The surface covered by this antibody Fv was a patch of strands and loops where hydrophobic side chains lay between a group of threonines and a short acidic stretch. It belonged to the molybdopterin synthase sulfur carrier subunit from Microbotryomycetes. All structures and binding outcomes described here were computed, and none was measured.

The target sequence: MNVLQITLLFFASVRTSLPSEPYSTTVSLPSDPTPYPISLLRQHLIEQVYPGNQEFKQALLKSAWSVDEEMVDESDEQRVMLKGGEIVCPIPPVSGG

The starting antibody: VH: EVQLVQSGAEVKKPGESLKISCKGSGYGLDVIGIGWVRQMPGKGLEWMGLIMVENSDTEYSPSFQGQVTISADKSITTAYLQWSSLKASDTAMYYCARLNLKMLGPLDSWGQGTLVTVSS VL: DIVMTQTPLSSPVTLGQPASISCRSSQSLVDSNGRTLLSWLQQRPGQPPRLLIYEASKRFSGVPDRFSGSGAGTDFTLKISRVEAEDVGVYYCMQNYGLPPTFGGGTKVEIK

Predicted structure:
Amino acid sequence: MNVLQITLLFFASVRTSLPSEPYSTTVSLPSDPTPYPISLLRQHLIEQVYPGNQEFKQALLKSAWSVDEEMVDESDEQRVMLKGGEIVCPIPPVSGG
Amino acid sequence: EVQLVQSGAEVKKPGESLKISCKGSGYGLDVIGIGWVRQMPGKGLEWMGLIMVENSDTEYSPSFQGQVTISADKSITTAYLQWSSLKASDTAMYYCARLNLKMLGPLDSWGQGTLVTVSS
Amino acid sequence: DIVMTQTPLSSPVTLGQPASISCRSSQSLVDSNGRTLLSWLQQRPGQPPRLLIYEASKRFSGVPDRFSGSGAGTDFTLKISRVEAEDVGVYYCMQNYGLPPTFGGGTKVEIK
Repeated sequence: MNVLQITLLFFASVRTSLPSEPYSTTVSLPSDPTPYPISLLRQHLIEQVYPGNQEFKQALLKSAWSVDEEMVDESDEQRVMLKGGEIVCPIPPVSGG
Repeated sequence: EVQLVQSGAEVKKPGESLKISCKGSGYGLDVIGIGWVRQMPGKGLEWMGLIMVENSDTEYSPSFQGQVTISADKSITTAYLQWSSLKASDTAMYYCARLNLKMLGPLDSWGQGTLVTVSS
Repeated sequence: DIVMTQTPLSSPVTLGQPASISCRSSQSLVDSNGRTLLSWLQQRPGQPPRLLIYEASKRFSGVPDRFSGSGAGTDFTLKISRVEAEDVGVYYCMQNYGLPPTFGGGTKVEIK
């Protein structure tokens, strides 16, 4: 079984929703599907990696993604595949900013 | 390669407002994190806070929360540092720096600095 | 906040001789990947800081190989194998593991 891993970076409001986390952490992706479409990543993080955290869930459900310092268009999320080794950063909208 | 250019030196009086800028240019700037760092005369470096320019999401050091405003204009890749009412103790050099997300956050590019002098 | 403590405050060094700078963090800077989120900055007189070392030991692009970083956990060292005149300045360690990022107090390197 080939387990793919990515690095998550958390900044600002996403970071503060996870106060015990460092800025960066490693997450293993589910082995099916491979490669892993980024469209599945929110649910995986919310349900499997950080279960029961409403603040994180709310921030992440509204977030766009960046992969290796490039934004992923929302229309492309089902086509952007994670192959392992990517640096992924959720970019939530900011109220009142 | 990212380059950061800051606005010019400022001489102000206590109670005046001020907004200084940090403009990023270069290759692949879709997502950029900009940190602000204060250096008081003859002193070390102090982290003030950061902004993710894409969405203007901010993070302040507790020491600076409520003391300054960090903002951004995504359309021109520019971050700002702003005071509503300057104090003489705000006299310092202010740097902006880019957090390199691919290297997990070190400050790999620095602006030239903006000297702010506040005196009556 | 994570406290970063640098020693010595000042390091006068004979030209061509080595220099060694210590940085200690109040807690581990190692992430879940085993990477150490510690960097070293150089500030020459009258200049902005510049990055020398990241991840405790990785040399940034364009930095001469006489600069090396070591350490893990809480105890870190920057070494200059043979100090040159252009190495005069203040050196800072910085952590970006925890919120907020914090700097050490600085170590001044000067030629005696």

Positions are numbered sequentially along each chain, without an antibody numbering scheme. Residues marked heavy or light belong to the binder, and all others to the target. Each round made one replacement in the incumbent, the best design up to that point.

The first round changed light P to F at position 101, which appeared in the prediction to boost binding greatly. Both residues rested against target Y23 from CDR-L3, so the likely advantage was a broad aromatic ring meeting another ring. The heavy chain's contacts shifted too: heavy D30 engaged target E69 through M71, while heavy D57 lost its hydrogen bonds to S13. This variant became the incumbent.

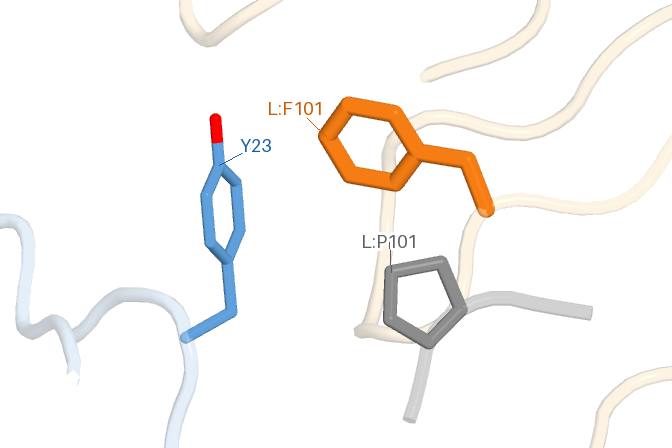
Light P to F at position 101 beside target Y23, with the old side chain gray, the new one orange and the target blue. These views use one predicted model apiece and draw its polar contacts as dashes; the description keeps to bonds found in a majority of the models.

With light F to V at position 101, predicted binding worsened sharply. Valine kept no steady contact with the target, probably because it was too short to reach Y23. Hydrophobic character alone was evidently not enough, and phenylalanine stayed.

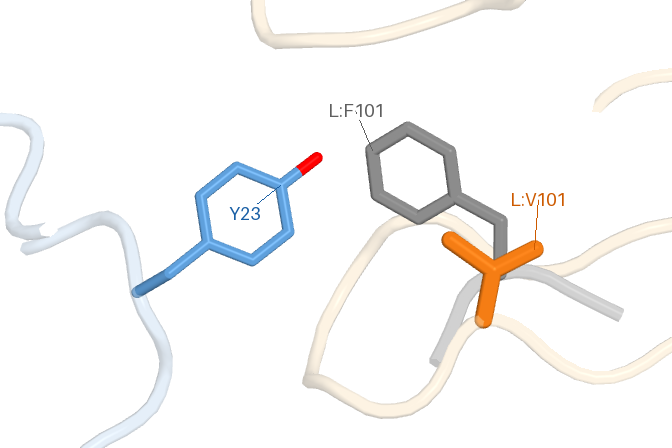
Light F to V at position 101, with target Y23.

Relative to the incumbent, heavy E to V at position 54 made the modelled interaction stronger. The CDR-H2 glutamate had leaned on target M71 alone, whereas valine touched both M71 and I91. A carboxylate is costly to strip of water, so a small nonpolar side chain plausibly suited these two hydrophobic neighbours better. The replacement was carried forward.

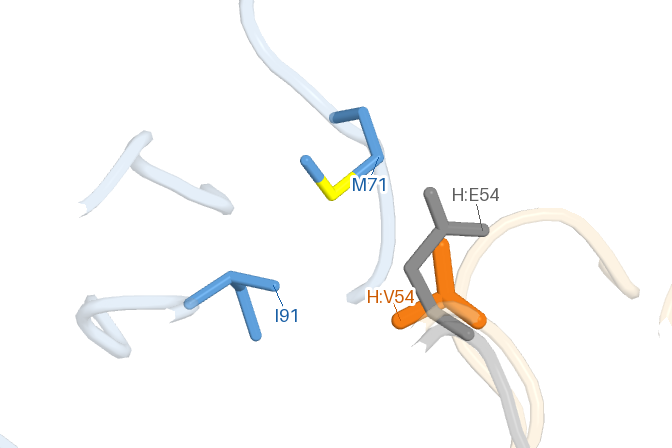
Heavy E to V at position 54, with target M71 and I91.

As for heavy E to W at position 59, the binder ended up with far worse predicted binding. This CDR-H2 glutamate had formed a salt bridge with target R15 and a hydrogen bond to the backbone of A12. Tryptophan gave up both and merely lay against A12. Unlike the glutamate of the previous round, this one had polar partners that bulk apparently could not make up for, and it was retained.

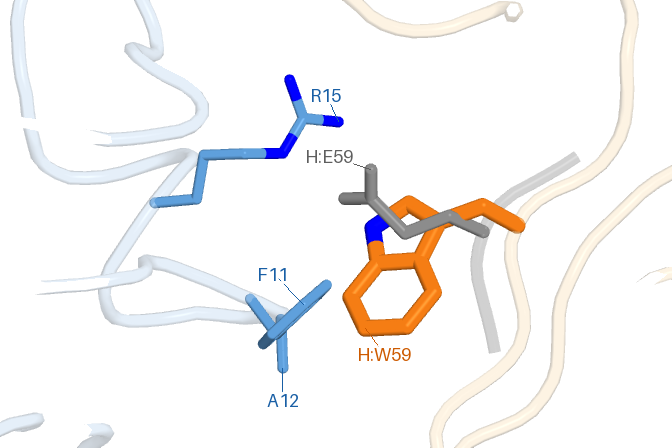
Heavy E to W at position 59, with target F11, A12 and R15.

Computed engagement of the target waned with heavy D to Y at position 30. In CDR-H1, aspartate had nestled against target E70 and M71 and hydrogen bonded to the M71 backbone. Tyrosine only grazed E69 and M71, which suggested that its long ring could not reproduce the close polar fit. The incumbent stood.

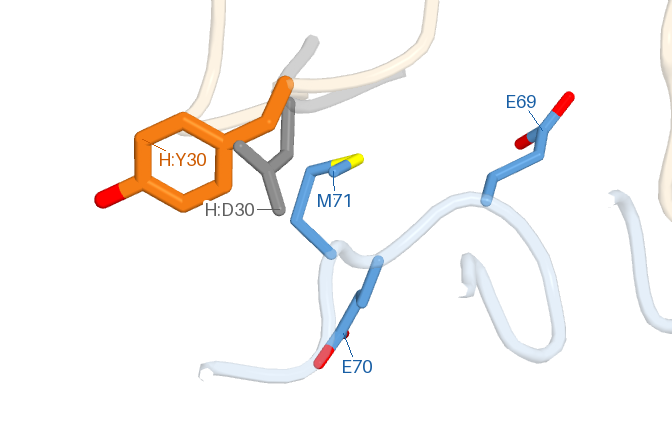
Heavy D to Y at position 30, with target E69, E70 and M71.

By the calculation, light S to D at position 32 appeared to boost binding. The CDR-L1 serine had hydrogen bonded only to target T26. Aspartate bonded to both T25 and T26, as well as the T26 backbone, and sat snugly against the pair. Its two accepting oxygens probably matched this cluster of donors better than one hydroxyl could. The variant took over as incumbent.

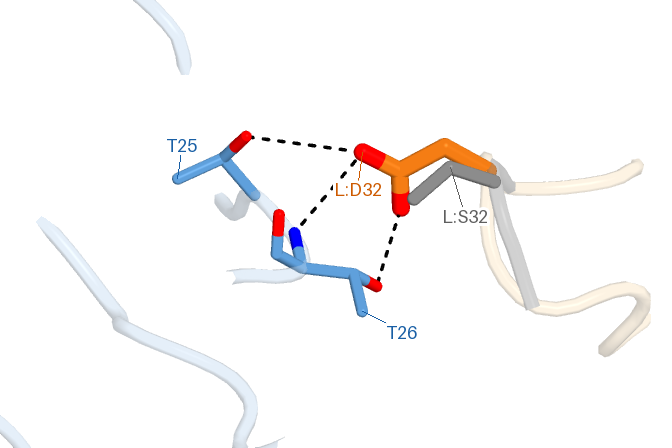
Light S to D at position 32, with target T25 and T26.

With heavy L to I at position 101, expected binding worsened. Either CDR-H3 residue touched target L9 and E69 and bonded to E69 through its own backbone, so the local contacts did not explain the drop. Branching nearer the backbone may have nudged the fit, since several contacts changed elsewhere. Leucine was kept.

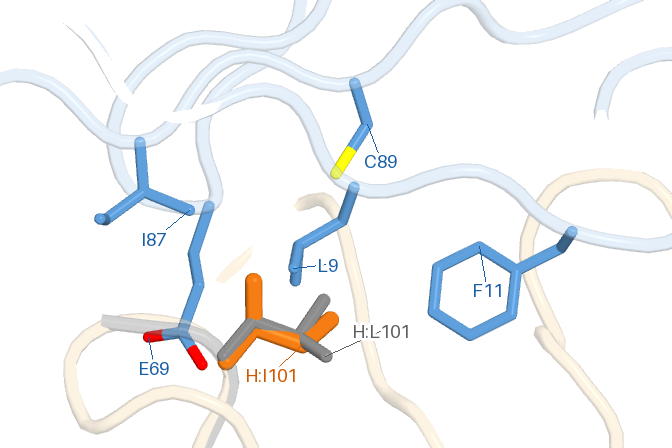
Heavy L to I at position 101, with target L9, F11, E69, I87 and C89.

Compared with the incumbent, heavy L to W at position 101 made the predicted interaction much weaker. Tryptophan preserved leucine's contacts and added target F11, but heavy V31 lost its backbone hydrogen bond with E69, and heavy V54 parted from I91. Taken with the isoleucine result, this implied a site sensitive to both shape and size. Leucine again remained.

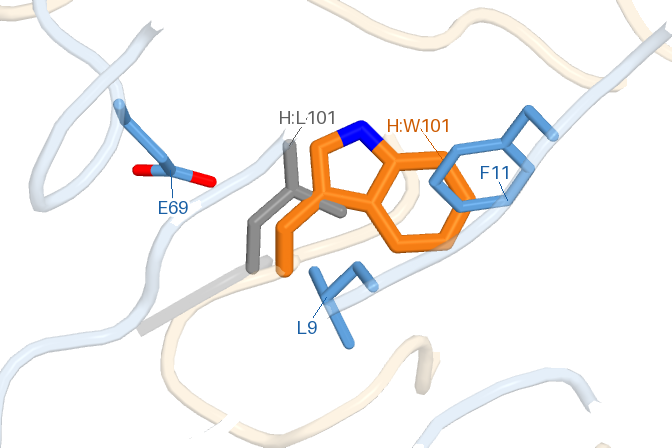
Heavy L to W at position 101, with target L9, F11 and E69.

After light N to S at position 33, the antibody was predicted to bind about as well as before. Both small polar residues lay against target T26 from CDR-L1, so the amide seemed to offer nothing special. The replacement was not adopted.

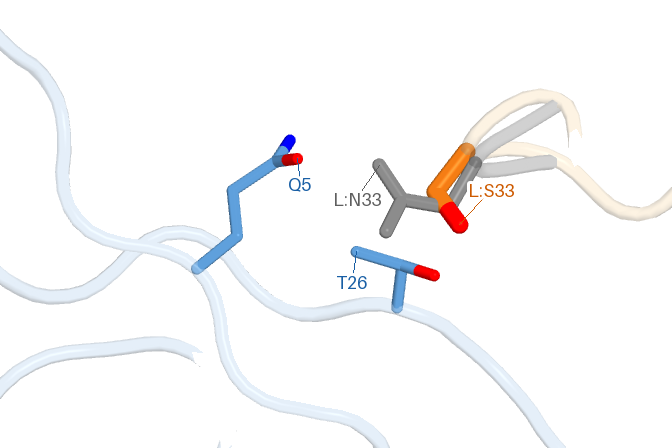
Light N to S at position 33, with target Q5 and T26.

Modelled engagement fell steeply with heavy K to L at position 102. The CDR-H3 lysine had lain along target D68 and E69, and leucine kept those contacts while adding I87. A wholly nonpolar side chain may have been a poor neighbour for two carboxylates, and light D32 also lost hydrogen bonds to T25 and the T26 backbone. Lysine stayed.

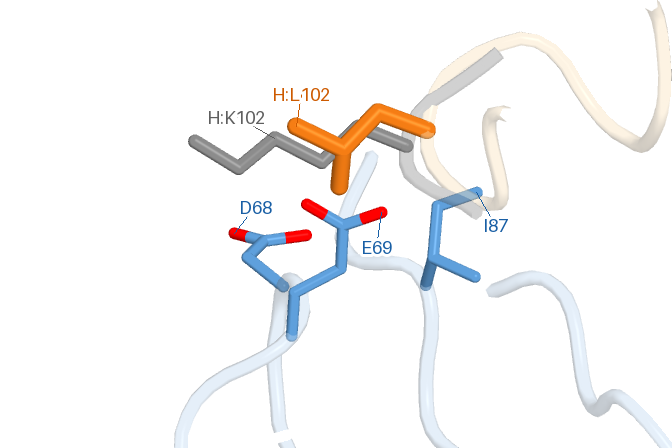
Heavy K to L at position 102, with target D68, E69 and I87.

In the prediction, heavy N to L at position 55 appeared to compromise binding severely. Asparagine in CDR-H2 had touched target I91 and hydrogen bonded to the backbone of P92. Leucine spread across F11, I91 and P92 but could not supply that bond. The wider hydrophobic contact apparently failed to pay for the lost polar anchor, and the variant was dropped.

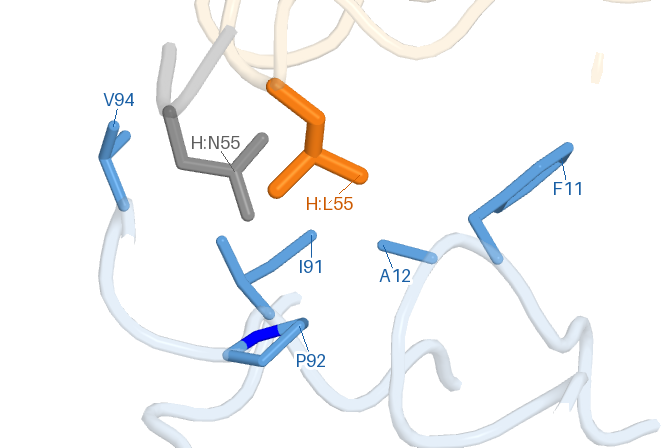
Heavy N to L at position 55, with target F11, A12, I91, P92 and V94.

With heavy G to L at position 105, computed binding worsened greatly. The CDR-H3 glycine had only brushed target Y23, and leucine found no lasting partner, while neighbouring heavy L104 lost its backbone hydrogen bond to Y23. Glycine can matter for the room it leaves or the backbone shapes it allows, and either may have applied here. It was retained.

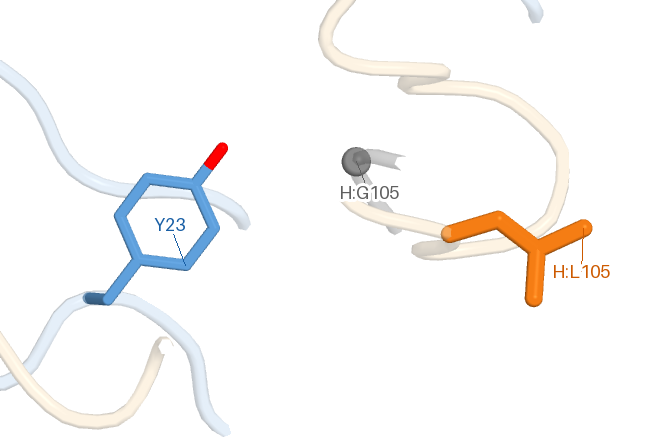
Heavy G to L at position 105, with target Y23.

Against the incumbent, heavy L to M at position 104 made the modelled interaction neither stronger nor weaker. Methionine reproduced the CDR-H3 leucine's contacts with target T7, L9 and I87, along with its backbone bond to Y23. A flexible nonpolar chain of similar size seemed to serve equally well, and the incumbent was unchanged.

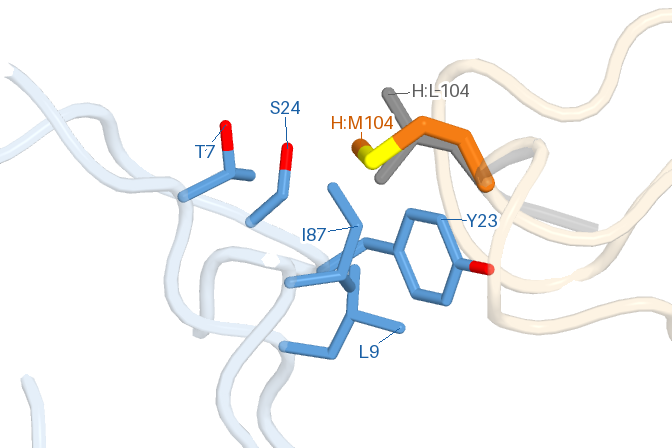
Heavy L to M at position 104, with target T7, L9, Y23, S24 and I87.

As for heavy L to Y at position 104, the antibody was expected to bind far worse. Tyrosine held on to target T7, I87 and the backbone bond to Y23, but lost L9. A rigid ring with a polar tip presumably could not settle onto these strands as leucine and methionine had. It was set aside.

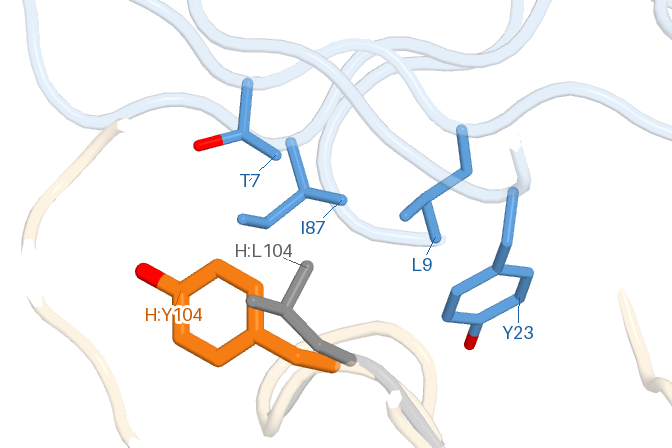
Heavy L to Y at position 104, with target T7, L9, Y23 and I87.

Predicted engagement waned sharply with light R to G at position 35. The CDR-L1 arginine had hydrogen bonded to target T7, whereas glycine made no stable contact. Light D32 also lost its bond to T25, and heavy L104 slipped off L9, suggesting that arginine helped steady the surrounding interface. Arginine remained.

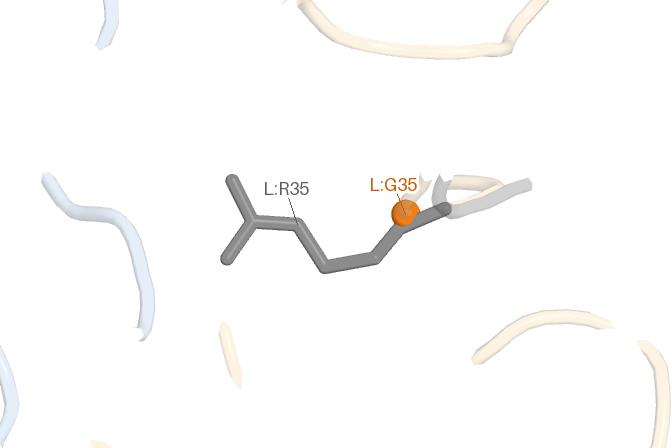
Light R to G at position 35, with the old binder laid onto the new pose and no target residue near enough to draw.

By the computation, heavy K to T at position 102 appeared to be neutral. Threonine lay against target D68 and E69 as lysine had. Positive charge therefore seemed dispensable, and the earlier leucine penalty more likely reflected hydrophobicity or shape. The incumbent kept its lysine.

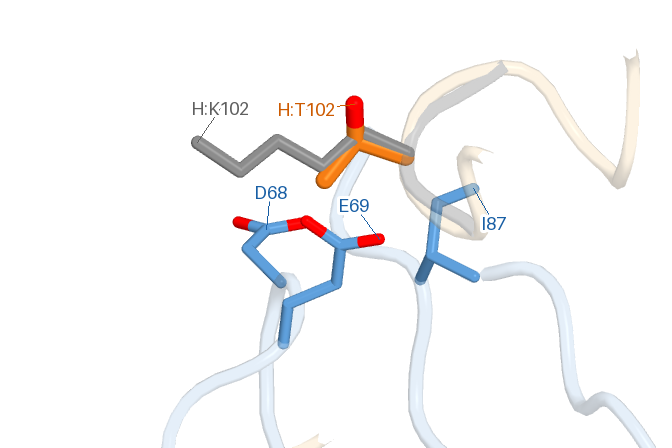
Heavy K to T at position 102, with target D68, E69 and I87.

With heavy M to V at position 52, predicted binding held. Both CDR-H2 side chains met target F11, and although nearby contacts rearranged, the ring seemed to accept either nonpolar partner. Methionine was left in place.

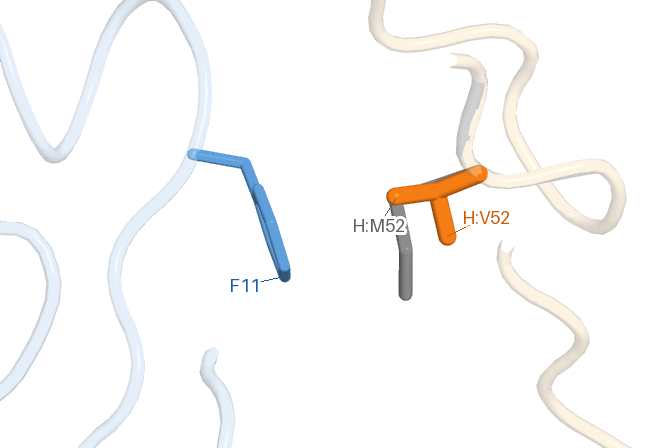
Heavy M to V at position 52, with target F11.

Relative to the incumbent, light D to N at position 32 made the computed interaction weaker. Asparagine kept the bonds to target T25 and the T26 backbone but lost the one to the T26 side chain, which light R35 picked up. Exchanging an accepting oxygen for a donating amide group probably spoiled the match to the threonine pair. Aspartate stayed.

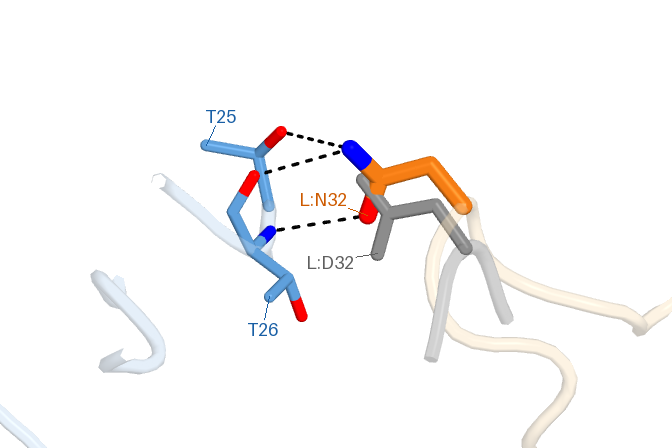
Light D to N at position 32, with target T25 and T26.

The best design overall was the incumbent from the sixth round, which combined light P to F at position 101, heavy E to V at position 54 and light S to D at position 32. Its predicted binding ranked far above that of the start, and its interface was modelled with confidence.

Its sequence: VH: EVQLVQSGAEVKKPGESLKISCKGSGYGLDVIGIGWVRQMPGKGLEWMGLIMVVNSDTEYSPSFQGQVTISADKSITTAYLQWSSLKASDTAMYYCARLNLKMLGPLDSWGQGTLVTVSS VL: DIVMTQTPLSSPVTLGQPASISCRSSQSLVDDNGRTLLSWLQQRPGQPPRLLIYEASKRFSGVPDRFSGSGAGTDFTLKISRVEAEDVGVYYCMQNYGLPFTFGGGTKVEIK

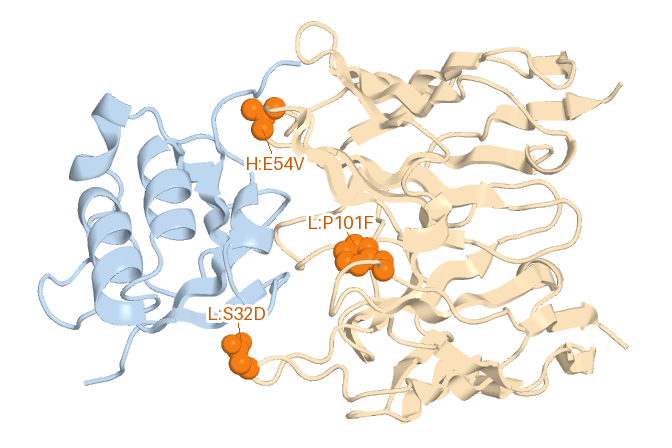
The whole final complex, with the target pale blue, the binder pale orange and the side chains that differ from the start as orange spheres.

For this target, the predictions favored nonpolar side chains fitted closely to their sites: phenylalanine at light 101 against Y23, valine at heavy 54 against M71 and I91, leucine at heavy 101 on L9, and leucine or methionine at heavy 104 over T7, L9 and I87. Around these they favored specific polar partners: light D32 for T25 and T26, light R35 for T7, heavy E59 for R15 and A12, heavy N55 for the P92 backbone, and heavy D30 for the M71 backbone. There was some latitude for valine at heavy 52, threonine at heavy 102 and serine at light 33. The changes to avoid were shrinking light 101 or 35, putting large rings at heavy 30, 59, 101 or 104, and placing leucine at heavy 55, 102 or 105. Even close relatives, isoleucine at heavy 101 and asparagine at light 32, were predicted to cost binding.